The nanobody in this study covered a patch of arsenate reductase from Piscirickettsiaceae made of a short helical stretch, the loop after it and a nearby β-strand. Every structure and binding effect described here was inferred by computation, and none was observed in an experiment.

Target sequence: MTVRLYGLSNCDQVRKARKWLEAESIAFEFVDFRKPAFTPESVQNWLTQARRDQIVNPASKAWKHLSETEQSDLMASDDQTFGQTLHAQPTLIKRPVLETDHSLIFRFNAEAYTGAFAK

Starting nanobody: QVQLQESGGGLVQAGGSLRLSCAASGNIPPNYDMGWYRQAPGKEREFVAGIFPYRGTKYADSVKGRFTISRDNAKNTVYLQMNSLKPEDTAVYYCAVINLVDPEVAVFRKYWGQGTQVTVSS

This is the structural model for those sequences.
Amino acid sequence: MTVRLYGLSNCDQVRKARKWLEAESIAFEFVDFRKPAFTPESVQNWLTQARRDQIVNPASKAWKHLSETEQSDLMASDDQTFGQTLHAQPTLIKRPVLETDHSLIFRFNAEAYTGAFAK
Amino acid sequence: QVQLQESGGGLVQAGGSLRLSCAASGNIPPNYDMGWYRQAPGKEREFVAGIFPYRGTKYADSVKGRFTISRDNAKNTVYLQMNSLKPEDTAVYYCAVINLVDPEVAVFRKYWGQGTQVTVSS
Repeated sequence: MTVRLYGLSNCDQVRKARKWLEAESIAFEFVDFRKPAFTPESVQNWLTQARRDQIVNPASKAWKHLSETEQSDLMASDDQTFGQTLHAQPTLIKRPVLETDHSLIFRFNAEAYTGAFAK
Repeated sequence: QVQLQESGGGLVQAGGSLRLSCAASGNIPPNYDMGWYRQAPGKEREFVAGIFPYRGTKYADSVKGRFTISRDNAKNTVYLQMNSLKPEDTAVYYCAVINLVDPEVAVFRKYWGQGTQVTVSS
């Protein structure tokens, strides 16, 4: 089973998610948003399951810095443009993102993580 | 529990067509998302096409214009019409149902079928 955890290592929720996975002895690849393994296509793959409003963190400074028009344009953009924008500004993304063969989860939540690895 | 049964795979010459079917049964929520994925030997499983009740359809760039996803809600069946097939389309094709488990946390769960082999010879 492939397990990927996306995020920035200096984020508290990302640290909590890594600690949870390690305590549960779950092998995973950490995909740092600032490293080449994270691509605009990574975001496009999330869009096969999630809506744009489920991916974007409205509490982030990056989002609040956008004008109302820029926010609306981002939400109406095509998948390629949306992916490029979030790749360029990954602090827009609800962090961390857990991706497995069976689950996609935005932000750390211990109950949701337990469900993702339940048999 | 959701149960998925794929059919319609086989051997076809390049340029040919196949139609895959995926029948869903069990405790299926109304207005669920369904999709097709594929996995070639030695590669990761990749998205091919999806059908979403409130978001329409989506296609991978590699199949746009050649593949068409459709749904028969009365039969809980999703179809993938594959035209102008190429050797690089050779893969095991998997049907998936995508369930939004918790909208506030944005938790998504996929349930997979067993797969059907598609082989495209040149």

Residues are numbered sequentially along each chain, without an antibody numbering scheme. Mutations always refer to the binder.

The first variant was A106W/R109Y, in CDR3. A106 had rested against target F106 and paired with its backbone, while R109 had touched target H102 and hydrogen-bonded to S103. Predicted affinity was far lower than for the starting design. No reliable pose emerged, and the loss could not be assigned to either mutation.

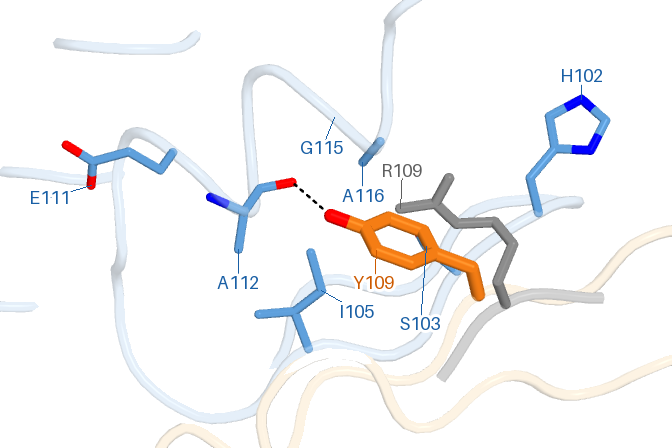
R109Y near target H102, S103 and I105, with the old side chain gray, the new one orange and target residues blue. Here and below, any dashes link polar atoms that lie close in one sampled model; the text follows the consensus of the predictions, so the two can differ.

A106V changed only the alanine that paired with target F106. It was predicted to weaken binding greatly, and the complex could not be modelled with confidence. Valine adds just two methyl groups, which suggests little room for branching where the two backbones meet.

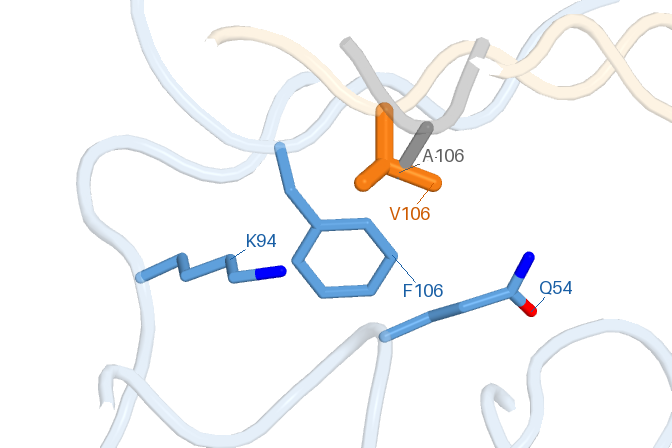
A106V beside target Q54, K94 and F106.

F108S/K110Y altered two more CDR3 residues. F108 had nestled among target Q49, A50, Q54, L104 and F106, pairing with the L104 backbone. K110 had lain against target Q49 and H102, pairing with the H102 backbone. The predicted effect was strongly negative, with no dependable pose. Serine probably left the ring's site unfilled, although K110Y may also have contributed.

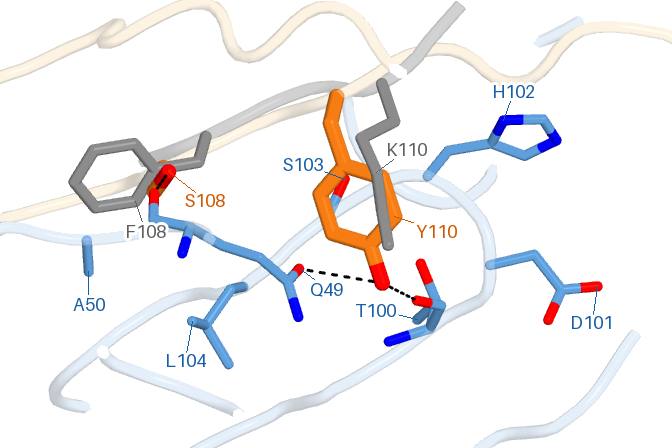
F108S/K110Y with target Q49, A50 and T100 through L104.

D33Y/F108E replaced a CDR1 aspartate that only grazed target Q49, along with the ring lying against target L104 and F106. This variant was expected to be a much weaker binder and had no convincing placement. Burying a charge among nonpolar groups would be costly, but the effect of D33Y was not separated.

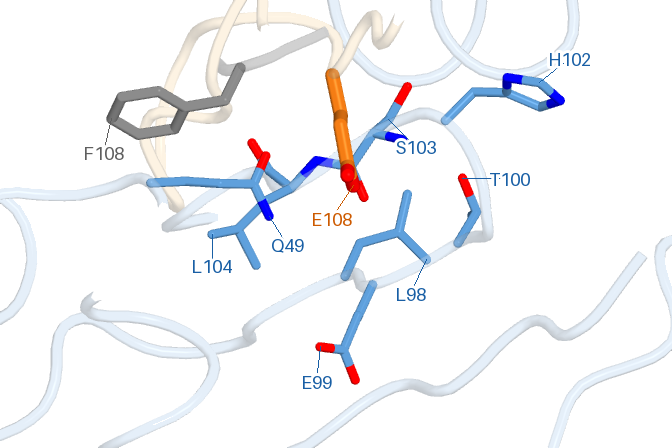
F108E near target Q49, H102 and L104, with the variant overlaid on the earlier design's pose.

K58Y/A106D changed the alanine at target F106 and a CDR2 lysine that had formed a salt bridge with target D79, close to the like-charged R52. It was far inferior by the score, and its pose was uncertain. Tyrosine cannot form that salt bridge, and aspartate may have crowded position 106 as valine seemed to.

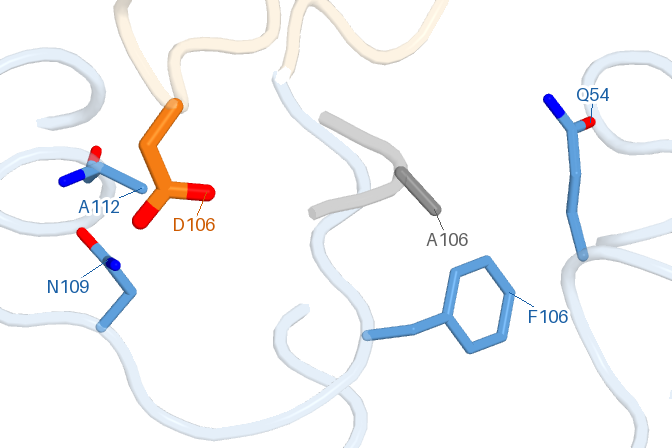
A106D near target Q54, F106 and N109, with the variant superimposed on the earlier design's pose.

R109L replaced only the arginine that touched target H102 and S103. Predicted affinity was much lower, and no trustworthy complex was obtained. Leucine's side chain cannot hydrogen-bond to target S103, which may explain part of the loss.

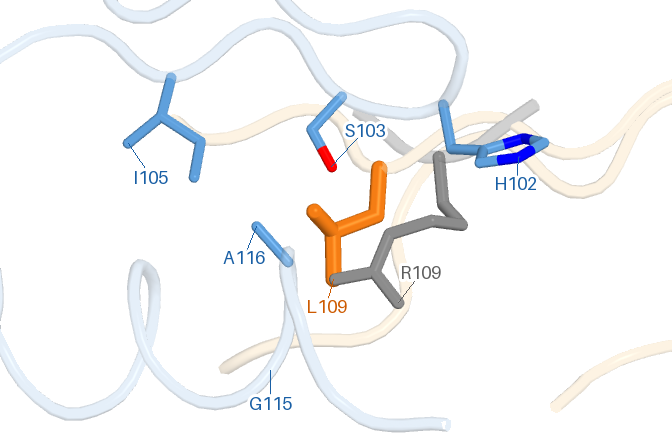
R109L beside target H102, S103 and I105.

R109F/K110R changed the same arginine and the lysine lying along target Q49 and H102. The pair was predicted to weaken binding, so the starting design remained the running best. F109 lay against target S103, G115 and A116, while R110 kept the lysine's contacts and hydrogen-bonded to Q49. Binder Y37 gained a hydrogen bond to target T48, but binder V105 left target N109. The ring's packing may have only partly replaced what arginine supplied.

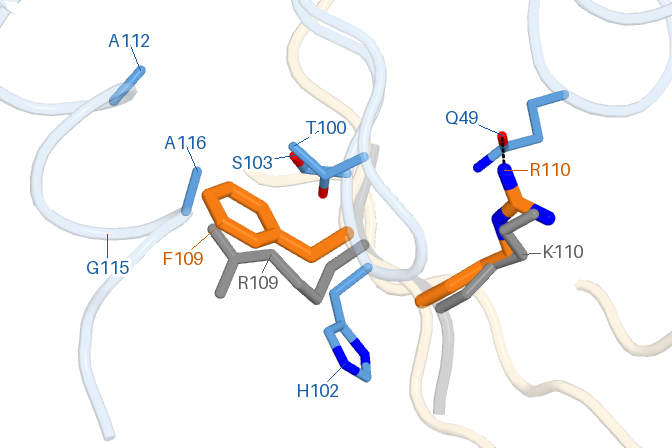
R109F/K110R with target Q49, H102, S103, G115 and A116.

F52Y added a hydroxyl to a CDR2 ring that rested on target T48. The predicted effect was positive, and this became the running best. Y52 kept the packing and added a hydrogen bond to the target T48 backbone, probably gaining a polar contact with little change in shape.

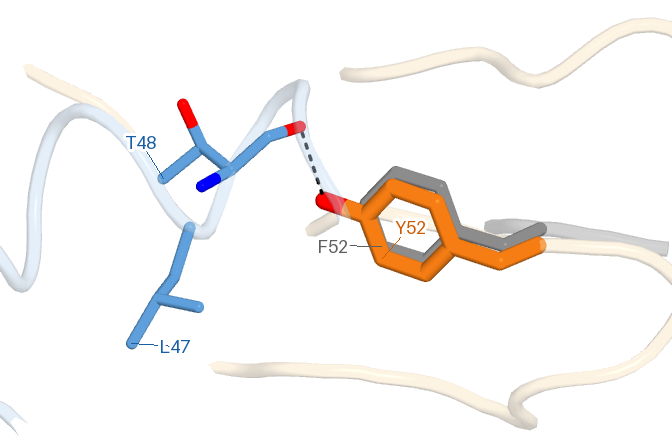
F52Y beside target L47 and T48.

On that background, V105I/K110R enlarged the valine touching target N109 and the lysine at target Q49 and H102. Predicted affinity was higher, and both mutations were carried forward. I105 still touched target N109, R110 made an extra hydrogen bond to H102 through its own backbone, and binder Y37 bonded to target T48. These conservative changes may have seated the loop more snugly, though neither was tested alone.

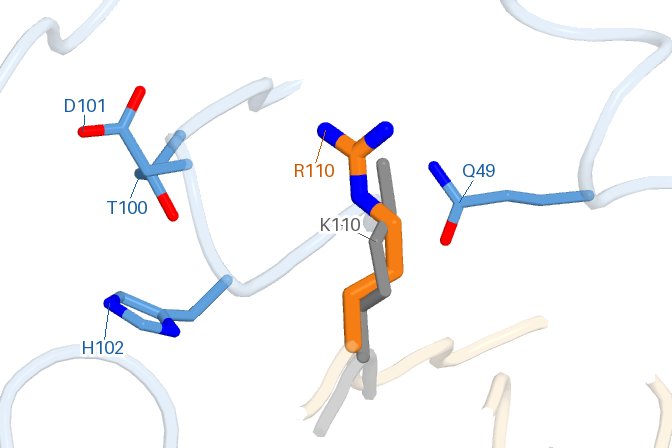
K110R with target Q49, T100, D101 and H102.

F108M put a flexible chain in place of the ring enclosed by target Q49, A50, Q54, L104 and F106. It was inferior to the running best by the score. M108 kept the backbone pairing and the nonpolar neighbors but lost target Q49 and Q54, suggesting that a flat ring fills this site more completely.

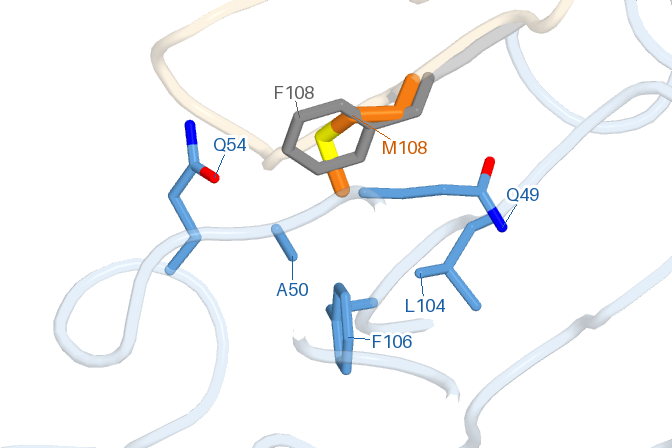
F108M among target Q49, A50, Q54, L104 and F106.

F108W/R109A changed that ring and the adjacent arginine, which by then also hydrogen-bonded to the target G115 backbone, besides contacting H102 and S103. The pair was expected to be a far weaker binder, and no pose was reliable. Tryptophan may have been too large, but removing the arginine could also account for the result.

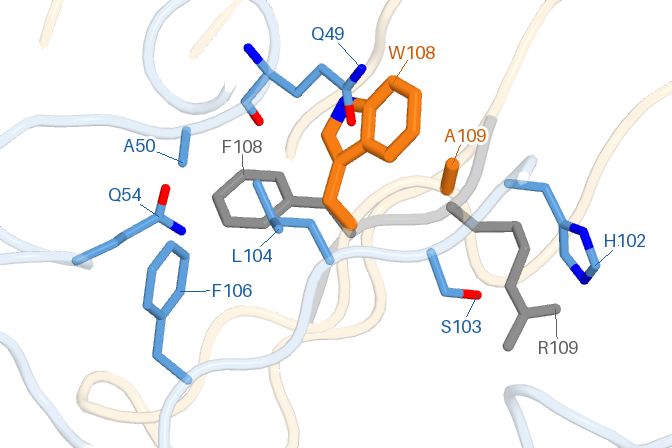
F108W/R109A with target Q49, Q54, H102, S103, L104 and F106.

R55W replaced a CDR2 arginine that lay against target R51. Predicted affinity was lower. W55 made no lasting contact with the target, so the arginine's packing was apparently worthwhile despite bringing two positive residues together.

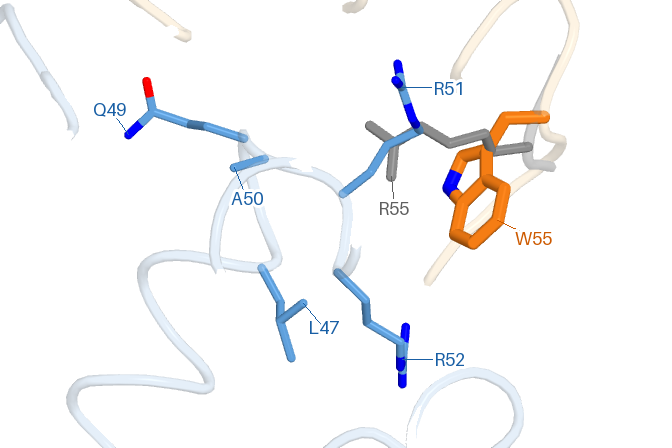
R55W near target A50, R51 and R52.

R109N shortened the side chain that reached target H102, S103 and G115. The predicted effect was negative. Binder N109 kept only the hydrogen bond to target S103, and neighboring R110 lost its packing and extra hydrogen bond at H102. Polarity alone seemed insufficient, and arginine's reach probably mattered too.

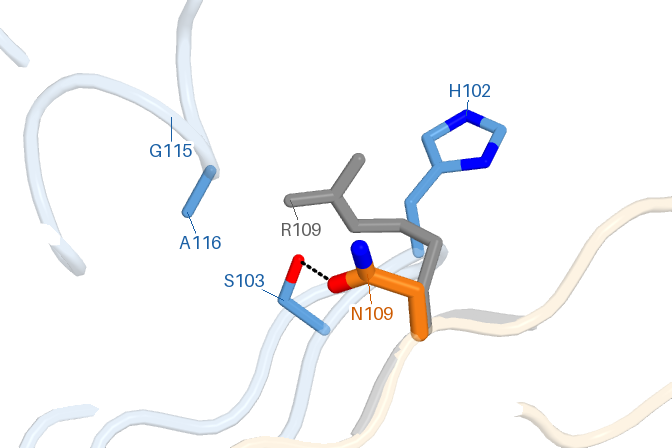
R109N beside target H102, S103 and G115.

Y54D/F108Y changed a CDR2 tyrosine with no persistent target contact and the ring set against target L104 and F106. It was predicted to strengthen binding and became the running best. D54 formed a salt bridge with target R51, although binder R55 now also had its charge near R51. Y108 kept the phenylalanine's contacts and hydrogen-bonded to the target R51 backbone, while binder L100 and P103 gained contacts with target Q54. Either new bond to R51 could have helped.

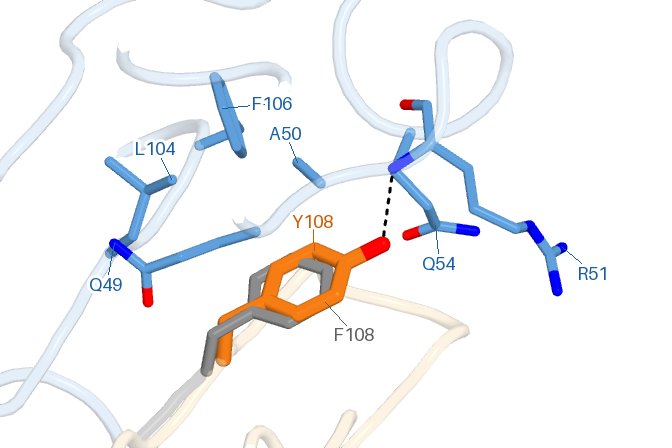
F108Y among target Q49, A50, R51, Q54, L104 and F106.

K58T/Y108F removed that hydroxyl and the lysine near target R52, which had bridged to D79 and hydrogen-bonded to the L47 backbone. The variant was expected to be a weaker binder and was not kept. T58 only brushed target D79, F108 lacked the bond to R51, and binder L100, P103 and A106 lost contact with target Q54. Those Q54 contacts may depend on Y108, but the two mutations' effects could not be separated.

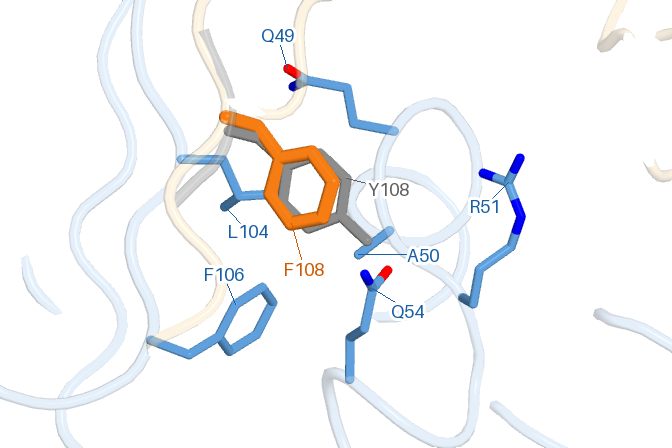
Y108F among target Q49, A50, R51, Q54, L104 and F106.

The best design overall carried F52Y/Y54D/V105I/F108Y/K110R. Its interface was modelled confidently, and its predicted affinity was far higher than at the start.

Final nanobody: QVQLQESGGGLVQAGGSLRLSCAASGNIPPNYDMGWYRQAPGKEREFVAGIYPDRGTKYADSVKGRFTISRDNAKNTVYLQMNSLKPEDTAVYYCAVINLVDPEIAVYRRYWGQGTQVTVSS

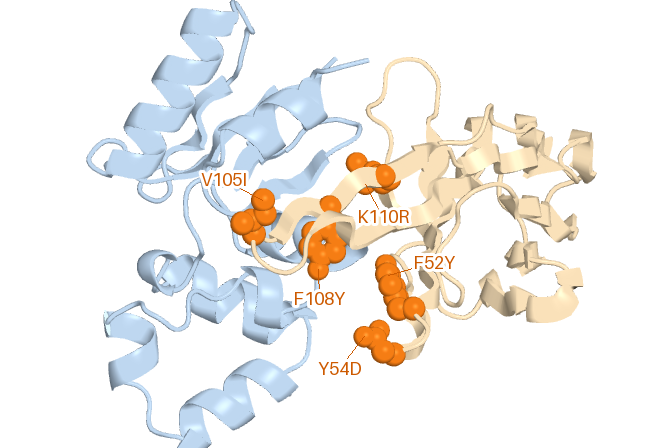
The final complex, with the target pale blue, the binder pale orange and the mutated side chains as orange spheres.

The predictions favored a CDR3 whose positions 106, 108 and 110 pair with the backbone of target F106, L104 and H102. Along that stretch they favored a small alanine at 106, a six-membered aromatic ring at 108 and arginines at 109 and 110, with isoleucine at 105. The best design had tyrosine at 108, reaching the target R51 backbone. In CDR2, the predictions favored Y52 at target T48, an acidic residue at 54 and arginine at 55 beside target R51, and K58 facing target D79. Support for I105, R110, D54, Y108 and K58 came only from paired mutations. The changes to avoid were enlarging A106, removing the ring at 108, replacing R109 and putting tryptophan at 55.